# Side-chain changes in an antibody Fv against a Corynebacterium gamma carbonic anhydrase family protein

The site on this Corynebacterium gamma carbonic anhydrase family protein poses a problem of mixed chemistry. Acidic and basic side chains lie among histidines, prolines and a tyrosine, mostly on loops. An antibody must cover this surface while replacing the interactions its polar groups make with water.

Target sequence: MSPLILPFEGKVPRIHASAWIAPNATIIGDVEIGPNASVFYNVVLRGDTNKITIGARSNIQDNSVFHCDADAPATLEEDVTIGHMALVHGAYVEAGSLIGMHAALLSHSRVGAGSLIAGGALVLEGQEIPAG

Starting Fv, heavy and light variable domains: VH: EVQLQESGPSLVKPSQTLSLTCSVTGDSNYHGRRSWIRKFPGNKLEYMGYIRTPEDIFYHPSLKSRISITRDTSKNQYYLQLNSVTTEDTATYYCARDPLEYWGQGTSVTVSS VL: DIVLTQSPATLSVTPGDSVSLSCRASQSVRDDLHWYQQKSHESPRLLIKYADFPLSGIPSRFSGSGSGTDFTLSINSVETEDFGMYFCQQSKGKLLTFGGGTKLEIK

Folding the sequences together gives this model.
């Protein structure tokens, strides 16, 4: 079984060859995945509304979902960890941050570098979490 | 489409302060680093520093005593101030945003008496 | 400071030739090494990020390789529009540094 990788409106996911993508991940449209990133089982990256960027060495744990709003792309900088069953919806996650399991990051939110977001946390639309 | 444009004087006298503005359009919801880079005669590029937030600013160590990078988010602008300039500060100055995919056109600054 | 040393300083070639440009780092930068093209009177243009990941729209004749301290930019079958300066740049540290550049010029 191979991951489901689909174009959307002429945009094809751009995935670096060193990235590891689980056999049942779903990656659609305007998605860029950098070197040595990992996308685990049942992850959905749906880049049909705006761009999804996964920085180098970042990992997305099982069952997490990425989506966007038309004015809010979803971005992980380098060395970010997204815990299991998390939602990243139009949020910006700065380098080295860890997003706890079952957390939800809403559109236009920002998580500052090197931050730890607790499991189950809700980061509200437009909310900014400072570094550290 | 992201666009960056530098503005400021093209000639500055030694010992004065060089002040440049970067005006940005098309980068809504970008939260990364906003940078200044300069290119000396002879094609040497130097990363001068960045601002992300008032609490996350970085300056090149050799410039730290005389450089200031600030931003005005309401105008979508950021600024370079370089104090006590000498002729060695003559360069083309670029604003850019990390990961340095988007650059301004550059502005040539000559430091001369 | 992480010093990037580019060689050769100048490459003189005929269109259609294939070339390789070298960048060596004074310490490991892992894969955080990027390549730029700069033509006269233009801003630098990012070609390759993370050593071997071209930006969307970059011609397929450009490719990058390497990791750690030794990196190569390859241009297969140089075209007349490719002449200009080429710089490598590392992003491992907060202080980004550039190589001294390689000038690609017509023979």
């Amino acid at each position: 079984m191979s991951p489901l990788i689909l174009p959307f409106e002429g945009k094809v996911p751009r995935i670096h060859a060193s990235a590891w993508i689980a056999p049942n991940a779903t990656i659609i449209g305007d998605v860029e995945i950098g070197p040595n990133a990992s996308v685990f089982y049942n992850v959905v990256l749906r880049g049909d509304t705006n761009k999804i960027t996964i920085g180098a060495r970042s990992n997305i744990q099982d069952n997490s979902v990425f989506h966007c709003d038309a004015d809010a792309p979803a971005t992980l900088e380098e060395d970010v960890t997204i815990g299991h069953m998390a939602l990243v919806h139009g949020a910006y996650v700065e380098a080295g941050s860890l997003i706890g399991m079952h957390a939800a990051l809403l559109s236009h939110s920002r998580v500052g570098a090197g931050s730890l977001i607790a499991g189950g946390a809700l980061v509200l639309e437009g909310q900014e979490i400072p570094a550290g | 489409e992201v666009q960056l444009q530098e503005s400021g004087p093209s000639l500055v006298k030694p010992s004065q302060t060089l002040s440049l503005t970067c005006s940005v359009t098309g980068d809504s919801n970008y939260h990364g680093r906003r940078s200044w880079i300069r290119k000396f005669p002879g094609n040497k590029l130097e990363y001068m520093g960045y601002i992300r937030t008032p609490e996350d600013i970085f300056y090149h160590p050799s410039l730290k005593s005389r450089i200031s990078i600030t931003r005005d988010t309401s105008k979508n602008q950021y600024y370079l101030q370089l104090n006590s300039v000498t002729t060695e500060d003559t360069a083309t100055y670029y604003c850019a945003r990390d990961p340095l995919e988007y650059w301004g056109q550059g502005t040539s600054v000559t430091v001369s008496s | 400071d992480i010093v990037l040393t580019q060689s050769p300083a100048t490459l003189s070639v005929t269109p259609g030739d294939s070339v390789s440009l070298s960048c060596r780092a004074s310490q490991s930068v892992r894969d955080d090494l990027h390549w730029y093209q700069q033509k006269s009177h233009e801003s630098p243009r990012l070609l390759i990020k993370y050593a071997d990941f071209p930006l969307s729209g970059i011609p397929s004749r450009f490719s990058g390789s390497g990791s750690g301290t030794d990196f190569t930019l390859s241009i297969n079958s140089v075209e007349t529009e490719d002449f200009g300066m080429y710089f490598c740049q590392q992003s491992k540290g907060k202080l980004l540094t550039f190589g001294g550049g390689t000038k690609l010029e017509i023979k």

Residues are numbered sequentially along each chain, not by an antibody scheme. All structures and effects described here are model predictions, untested by experiment. Each candidate is made from the best design so far and compared with it.

## Heavy Gly32 to Val and light Phe53 to Asp

Heavy Gly32, in CDR-H1, grazes target Tyr92, while light Phe53, in CDR-L2, rests against target Arg14, His16 and Glu32. With Val and Asp in their places, the variant is predicted to bind much less avidly than the starting design. No reliable complex emerges. Trading a ring for a carboxylate near target Glu32 may be costly, but the two changes are not separated.

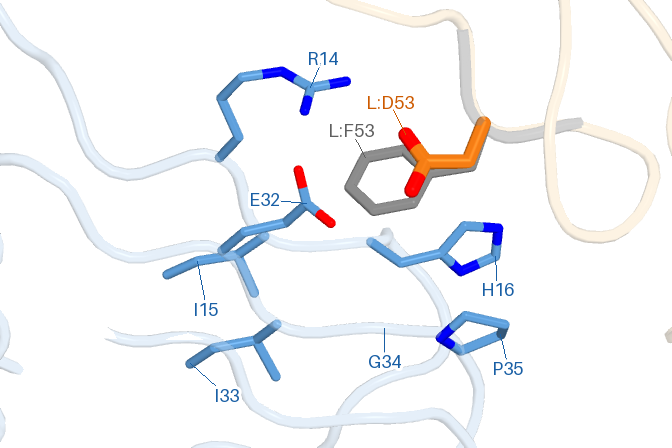
Light Phe53 to Asp, overlaid on the earlier pose near target Arg14, His16 and Glu32, with the old side chain gray, the new one orange and the target blue. These views use one predicted model apiece and draw its polar contacts as dashes; some don't hold up in repeat predictions, and the text doesn't count them.

## Heavy Arg52 to Tyr

Heavy Arg52, in CDR-H2, forms salt bridges with target Glu77 and Glu94. Per the model, Tyr here probably impairs recognition severely. The candidate has no dependable placement, plausibly because a neutral ring cannot balance two carboxylates.

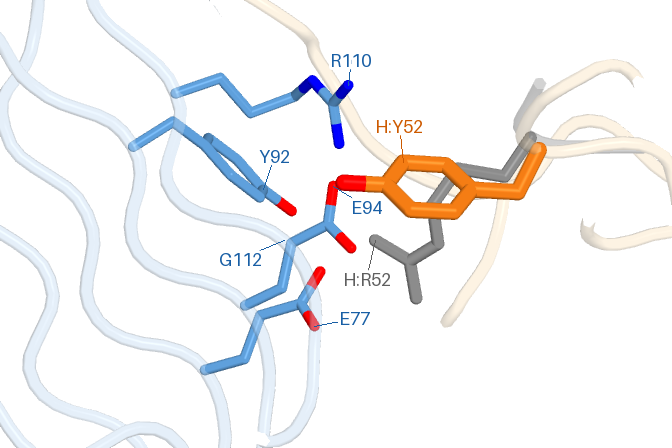
Heavy Arg52 to Tyr, overlaid on the earlier pose near target Glu77 and Glu94.

## Light Phe53 to His

This candidate puts His in place of the light Phe53 ring that contacts target Arg14, His16 and Glu32. The predicted change in binding is a large decrease, and the docking is uncertain. Aromaticity alone seems insufficient: imidazole is smaller than a phenyl ring and harder to strip of water.

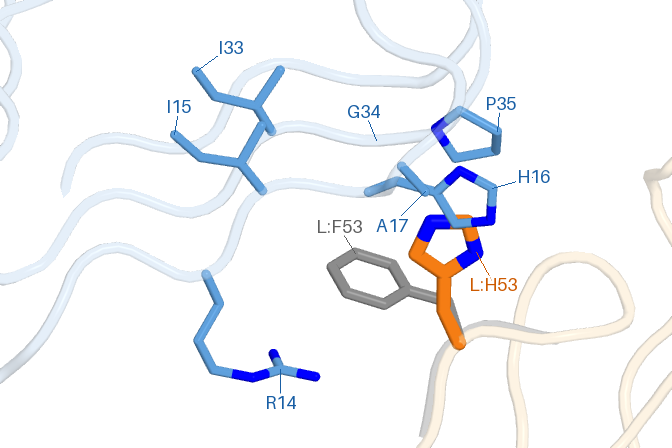
Light Phe53 to His, overlaid on the earlier pose near target Arg14, His16 and Pro35.

## Heavy Gly32 to Asn and light Arg30 to Ser

Heavy Gly32, at the edge of target Tyr92, becomes Asn, and light Arg30, in CDR-L1 near the like-charged target Arg57, becomes Ser. The modelled grip stays about as it was. The Asn lies against Tyr92 and the Ser only brushes Arg57. Added contact and relief of a possible repulsion bring no net benefit, so neither change is kept.

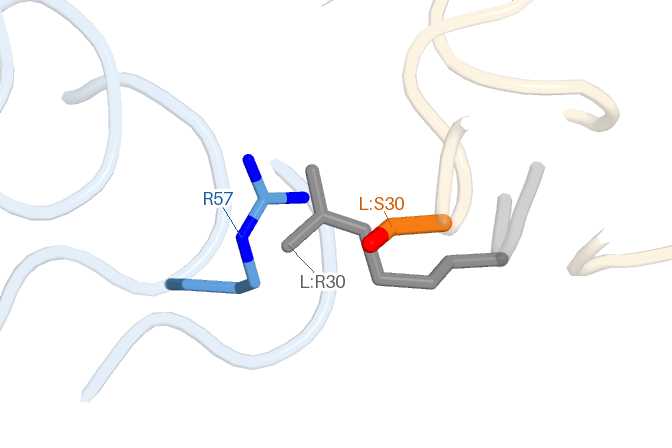
Light Arg30 to Ser beside target Arg57.

## Heavy Ser28 to Thr and light Leu55 to Glu

Heavy Ser28, in CDR-H1, has slight contact with target Asp71, as light Leu55, in CDR-L2, has with target Arg14. The Thr and Glu variant is predicted to bind more avidly than the best design so far, and both changes are carried forward.

Heavy Thr28 hydrogen-bonds to target Asn50 and sits against Asp71, perhaps because its methyl group adds surface and orients the hydroxyl. Light Glu55 lies near target Glu32, and light Lys49 now approaches target Arg14. These like-charge pairings offer no obvious benefit, and this candidate cannot apportion the gain.

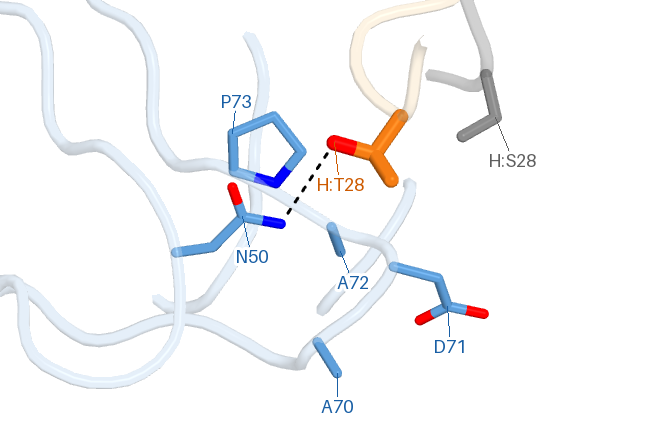
Heavy Ser28 to Thr near target Asn50 and Asp71.

## Heavy Asp56 to Asn

Heavy Asp56, in CDR-H2, sits near another carboxylate, target Glu94. Per the model, Asn probably leaves recognition intact. The amide makes only glancing contact with target Glu94 and Arg110. Any repulsion was presumably mild, and Asp stays.

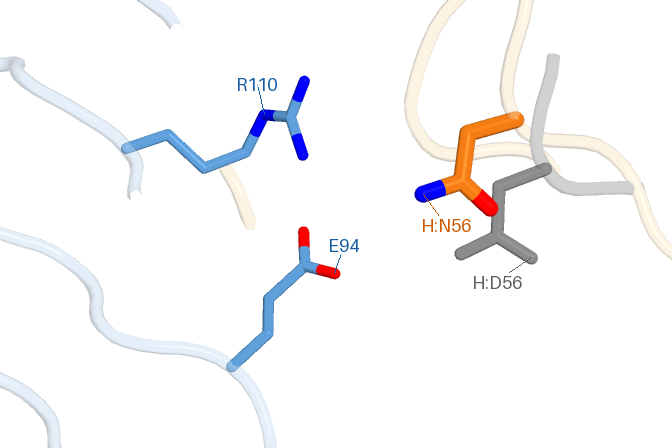
Heavy Asp56 to Asn near target Glu94 and Arg110.

## Heavy Thr28 to Val and heavy Arg52 to Lys

Val replaces heavy Thr28, which contacts target Asn50 and Asp71, and Lys replaces heavy Arg52, the partner of target Glu77 and Glu94. The predicted change in binding is a decrease.

Lys keeps both salt bridges, whereas Val, lacking a hydroxyl, makes no lasting contact. Heavy Asn29 also loses its packing on target Tyr92, and heavy His31 its hydrogen bond to the target His108 backbone. This suggests a loosened CDR-H1, although Lys may share the cost.

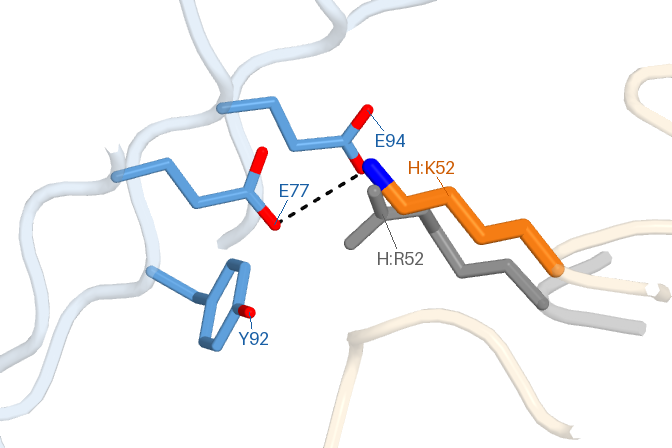
Heavy Arg52 to Lys near target Glu77, Tyr92 and Glu94.

## Light Tyr50 to His and light Phe53 to Ser

Light Tyr50, in CDR-L2, covers target Pro35 and Ala56 and hydrogen-bonds to Glu78. Light Phe53 here spans target Arg14, Ile15, His16, Glu32 and Gly34. With His and Ser respectively, the modelled grip is greatly loosened, and no credible pose results. Shrinking both side chains probably removes much of this loop's packing surface.

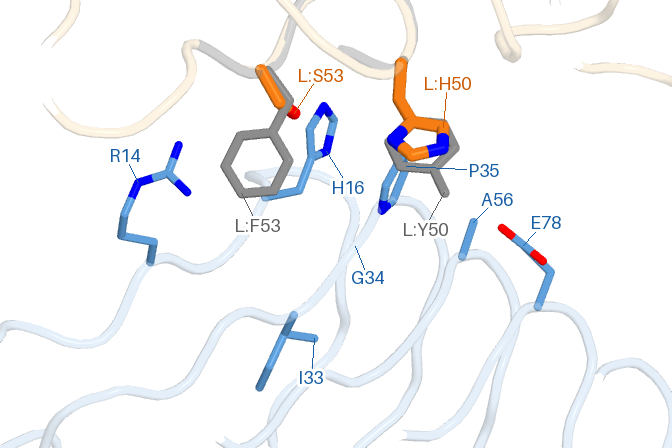
Light Tyr50 to His and Phe53 to Ser, overlaid on the earlier pose near target His16, Pro35 and Ala56.

## Heavy Tyr30 to Ser

Heavy Tyr30, in CDR-H1, only skims target His108. The Ser variant is expected to bind about as well as the best design so far. Ser has no persistent target contact, which suggests that the ring contributes little. The change is not adopted.

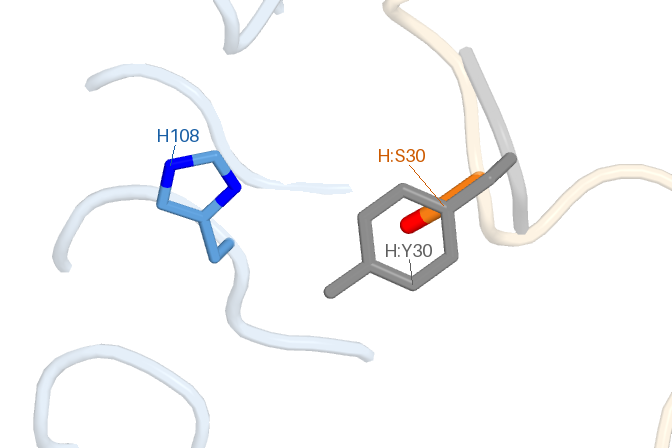
Heavy Tyr30 to Ser near target His108.

## Heavy Tyr30 to Ile and heavy Gly32 to Ala

Heavy Tyr30 and Gly32 make marginal contact with target His108 and Tyr92, respectively. Per the model, Ile and Ala at these positions probably enhance recognition, and both are carried forward.

The new side chains remain peripheral, but heavy His31, between them, gains packing against target Glu128. The benefit may therefore come through loop shape, since Ala restricts the backbone more than Gly does. Neither change is tested alone.

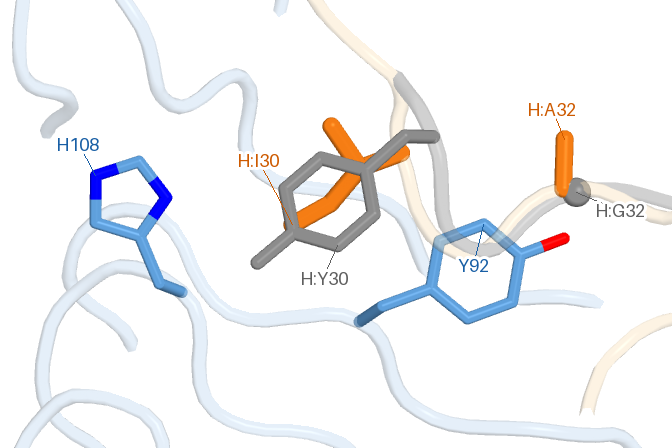
Heavy Tyr30 to Ile and Gly32 to Ala near target His108 and Tyr92.

## Light Asp52 to Glu

Light Asp52, in CDR-L2, lies against target His16 and hydrogen-bonds to it. For Glu, the predicted change in binding is a large decrease. It scarcely reaches His16, while heavy Arg52 loses packing on target Arg110 and light Tyr50 loses its bond to target Glu78. With charge unchanged, the extra methylene probably misplaces the carboxylate and disturbs the wider fit.

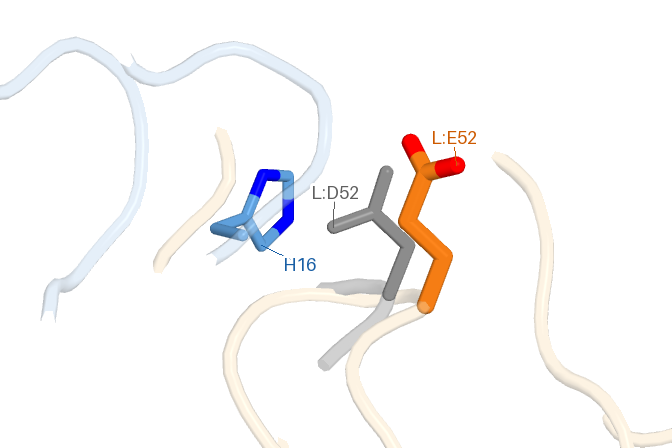
Light Asp52 to Glu beside target His16.

## Heavy Arg52 to Leu and light Tyr50 to Trp

Leu replaces heavy Arg52, which bridges target Glu77 and Glu94 and lies along Arg110. Trp replaces light Tyr50, which contacts target Pro35, Ala56 and Glu78. The modelled grip is greatly loosened.

Leu touches only Arg110, and Trp covers Gly34 and Pro35 without the Glu78 bond. Heavy Arg33 picks up target Glu77, heavy His31 exchanges target Glu128 for new contacts with His108 and Arg110, and heavy Asn29 leaves target Tyr92. The lost salt bridges are a plausible cause, as with Tyr at heavy position 52, but the effect of Trp is not isolated.

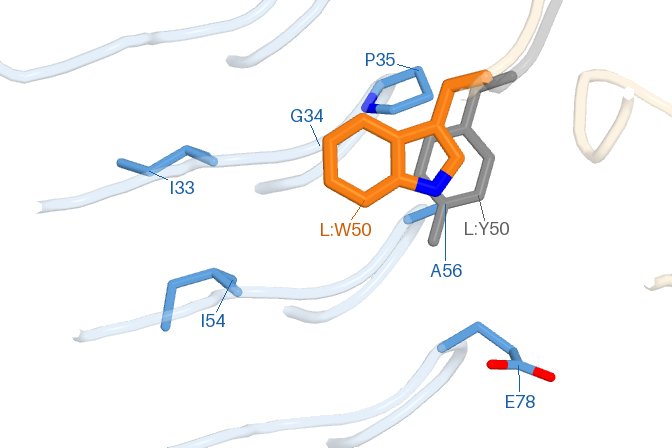
Light Tyr50 to Trp near target Gly34, Pro35, Ala56 and Glu78.

## Light Glu55 to Leu

Light Glu55, close to the like-charged target Glu32, reverts to Leu. This variant is predicted to bind much less avidly than the best design so far, and its placement is unreliable. Glu thus appears to matter in this background, even though the starting design docks with Leu. The contacts do not explain why.

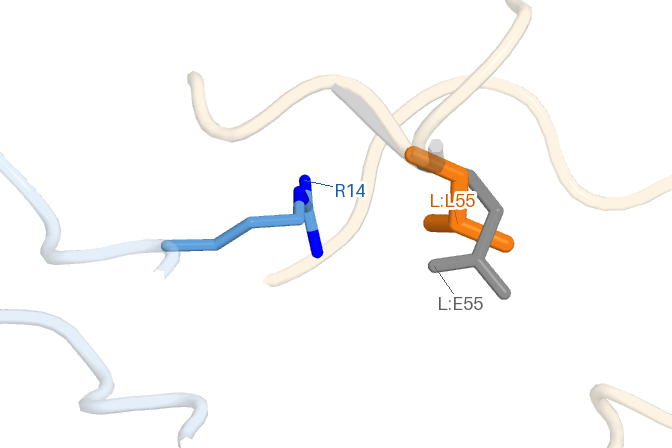
Light Glu55 to Leu, overlaid on the earlier pose near target Arg14.

## Heavy Thr28 to Ser and light Glu55 to Leu

Heavy Thr28, in contact with target Asn50 and Asp71, returns to Ser, and light Glu55, near target Glu32, returns to Leu. Per the model, the pair probably impairs recognition severely, leaving no convincing complex. Because Leu alone does the same, this says little about Ser versus Thr.

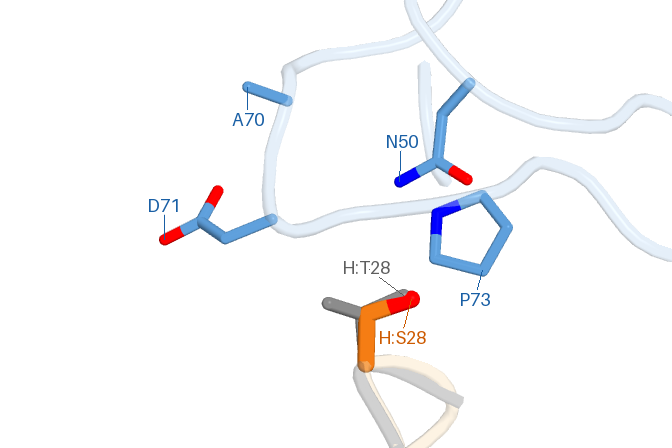
Heavy Thr28 to Ser, overlaid on the earlier pose near target Asn50 and Asp71.

## Light Asp31 to Phe and light Asp32 to Tyr

In CDR-L1, light Asp31 now just brushes target Pro35, Asn36 and Arg57, while light Asp32 forms a salt bridge with Arg57. With Phe and Tyr respectively, the predicted change in binding is a large decrease.

Phe lies against target Pro35, Ala56 and Arg57, Tyr hydrogen-bonds to Arg57, and heavy Arg52 loses packing on target Arg110. The added surface apparently cannot compensate for removing the negative charge around Arg57.

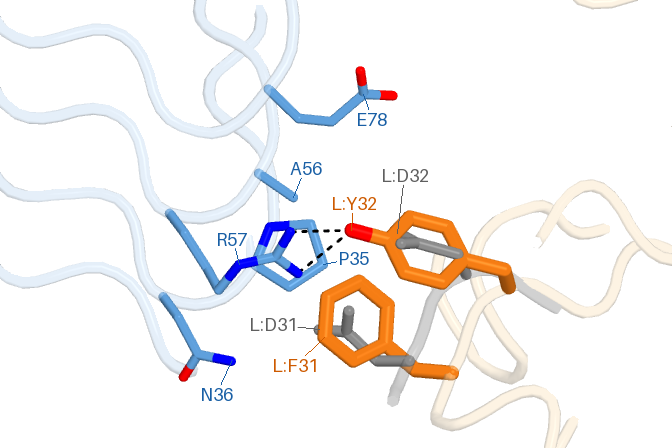
Light Asp31 to Phe and Asp32 to Tyr near target Pro35, Ala56 and Arg57.

## Light Asp31 to Ser and light Phe53 to Ser

Ser replaces both light Asp31, at the margin of target Pro35, Asn36 and Arg57, and light Phe53, which covers target Arg14, His16, Glu32 and Gly34. The modelled grip is greatly loosened, with no trustworthy pose. Loss of the ring would fit the earlier results at position 53, though losing Asp31 may contribute.

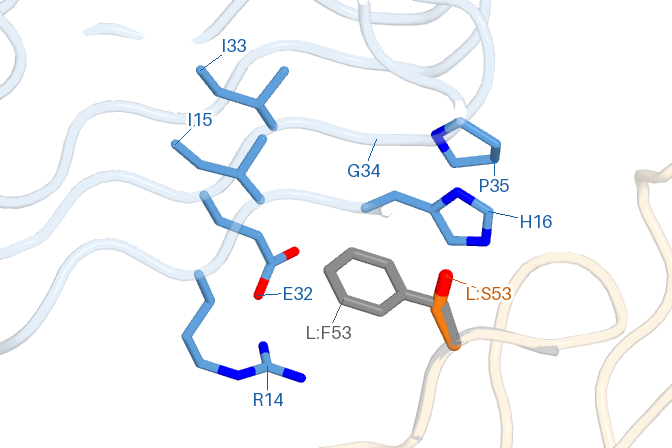
Light Phe53 to Ser, overlaid on the earlier pose near target Arg14, His16, Glu32 and Gly34.

## Light Phe53 to Trp

Trp replaces light Phe53 against target Arg14, His16, Glu32 and Gly34. The variant is predicted to bind more avidly than the best design so far, and the change is kept.

The indole covers target Arg14, Ile15, His16, Ile33, Gly34 and Pro35. It gives up Glu32, and light Asp52 no longer packs against His16 but keeps its hydrogen bond. A broad, mostly nonpolar ring seems to suit this patch, consistent with the losses in candidates bearing Asp, His or Ser.

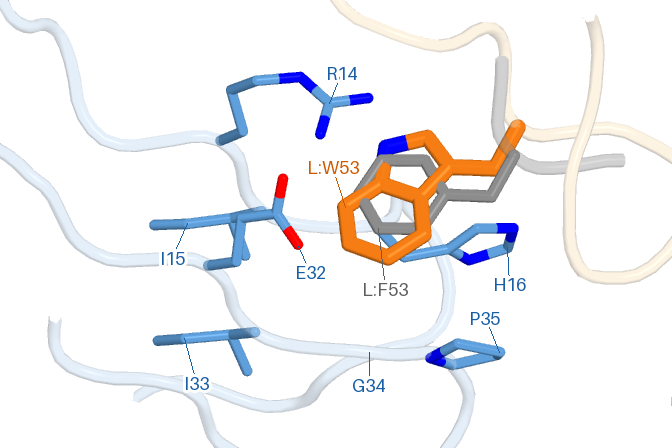
Light Phe53 to Trp among target Arg14, Ile15, His16, Ile33, Gly34 and Pro35.

## The resulting design

The best design overall carries heavy Ser28 to Thr, Tyr30 to Ile and Gly32 to Ala, with light Phe53 to Trp and Leu55 to Glu. It is predicted to bind far better than the starting design, through a confidently modelled interface.

Final sequence: VH: EVQLQESGPSLVKPSQTLSLTCSVTGDTNIHARRSWIRKFPGNKLEYMGYIRTPEDIFYHPSLKSRISITRDTSKNQYYLQLNSVTTEDTATYYCARDPLEYWGQGTSVTVSS VL: DIVLTQSPATLSVTPGDSVSLSCRASQSVRDDLHWYQQKSHESPRLLIKYADWPESGIPSRFSGSGSGTDFTLSINSVETEDFGMYFCQQSKGKLLTFGGGTKLEIK

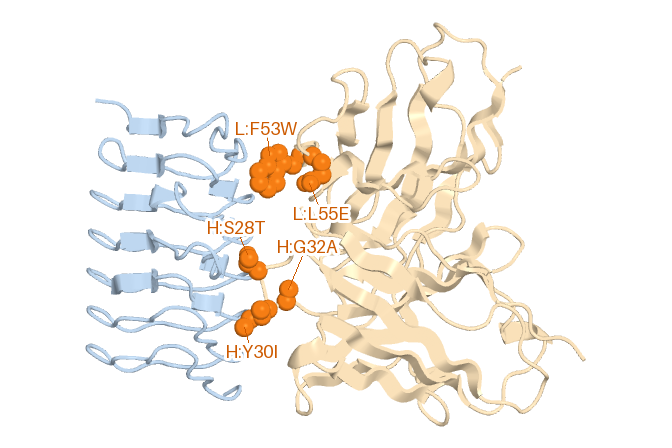
The whole final complex, with the target pale blue, the binder pale orange and the side chains that differ from the start as orange spheres.

## What this target wants from a binder

On the light chain, the predictions favor a large aromatic at position 53, with Trp ahead of Phe, and the short carboxylate of Asp52 at target His16. They also favor Glu55, despite its acidic neighbor, and acids at 31 and 32 facing target Arg57. Light Tyr50 covers target Pro35 and Ala56, though it is never changed alone.

On the heavy chain, they favor a positive charge at 52, such as Arg, between target Glu77 and Glu94, and Thr28 with its hydroxyl toward target Asn50. Heavy Asn29 and His31 supply packing around target Tyr92, and the Ile30 and Ala32 pair may help position them.

The predictions argue against small polar residues at light 53, a longer acid at light 52, neutral residues at heavy 52, and aromatics in place of the CDR-L1 acids. Removing a nearby like charge brings no predicted gain in any candidate that does so.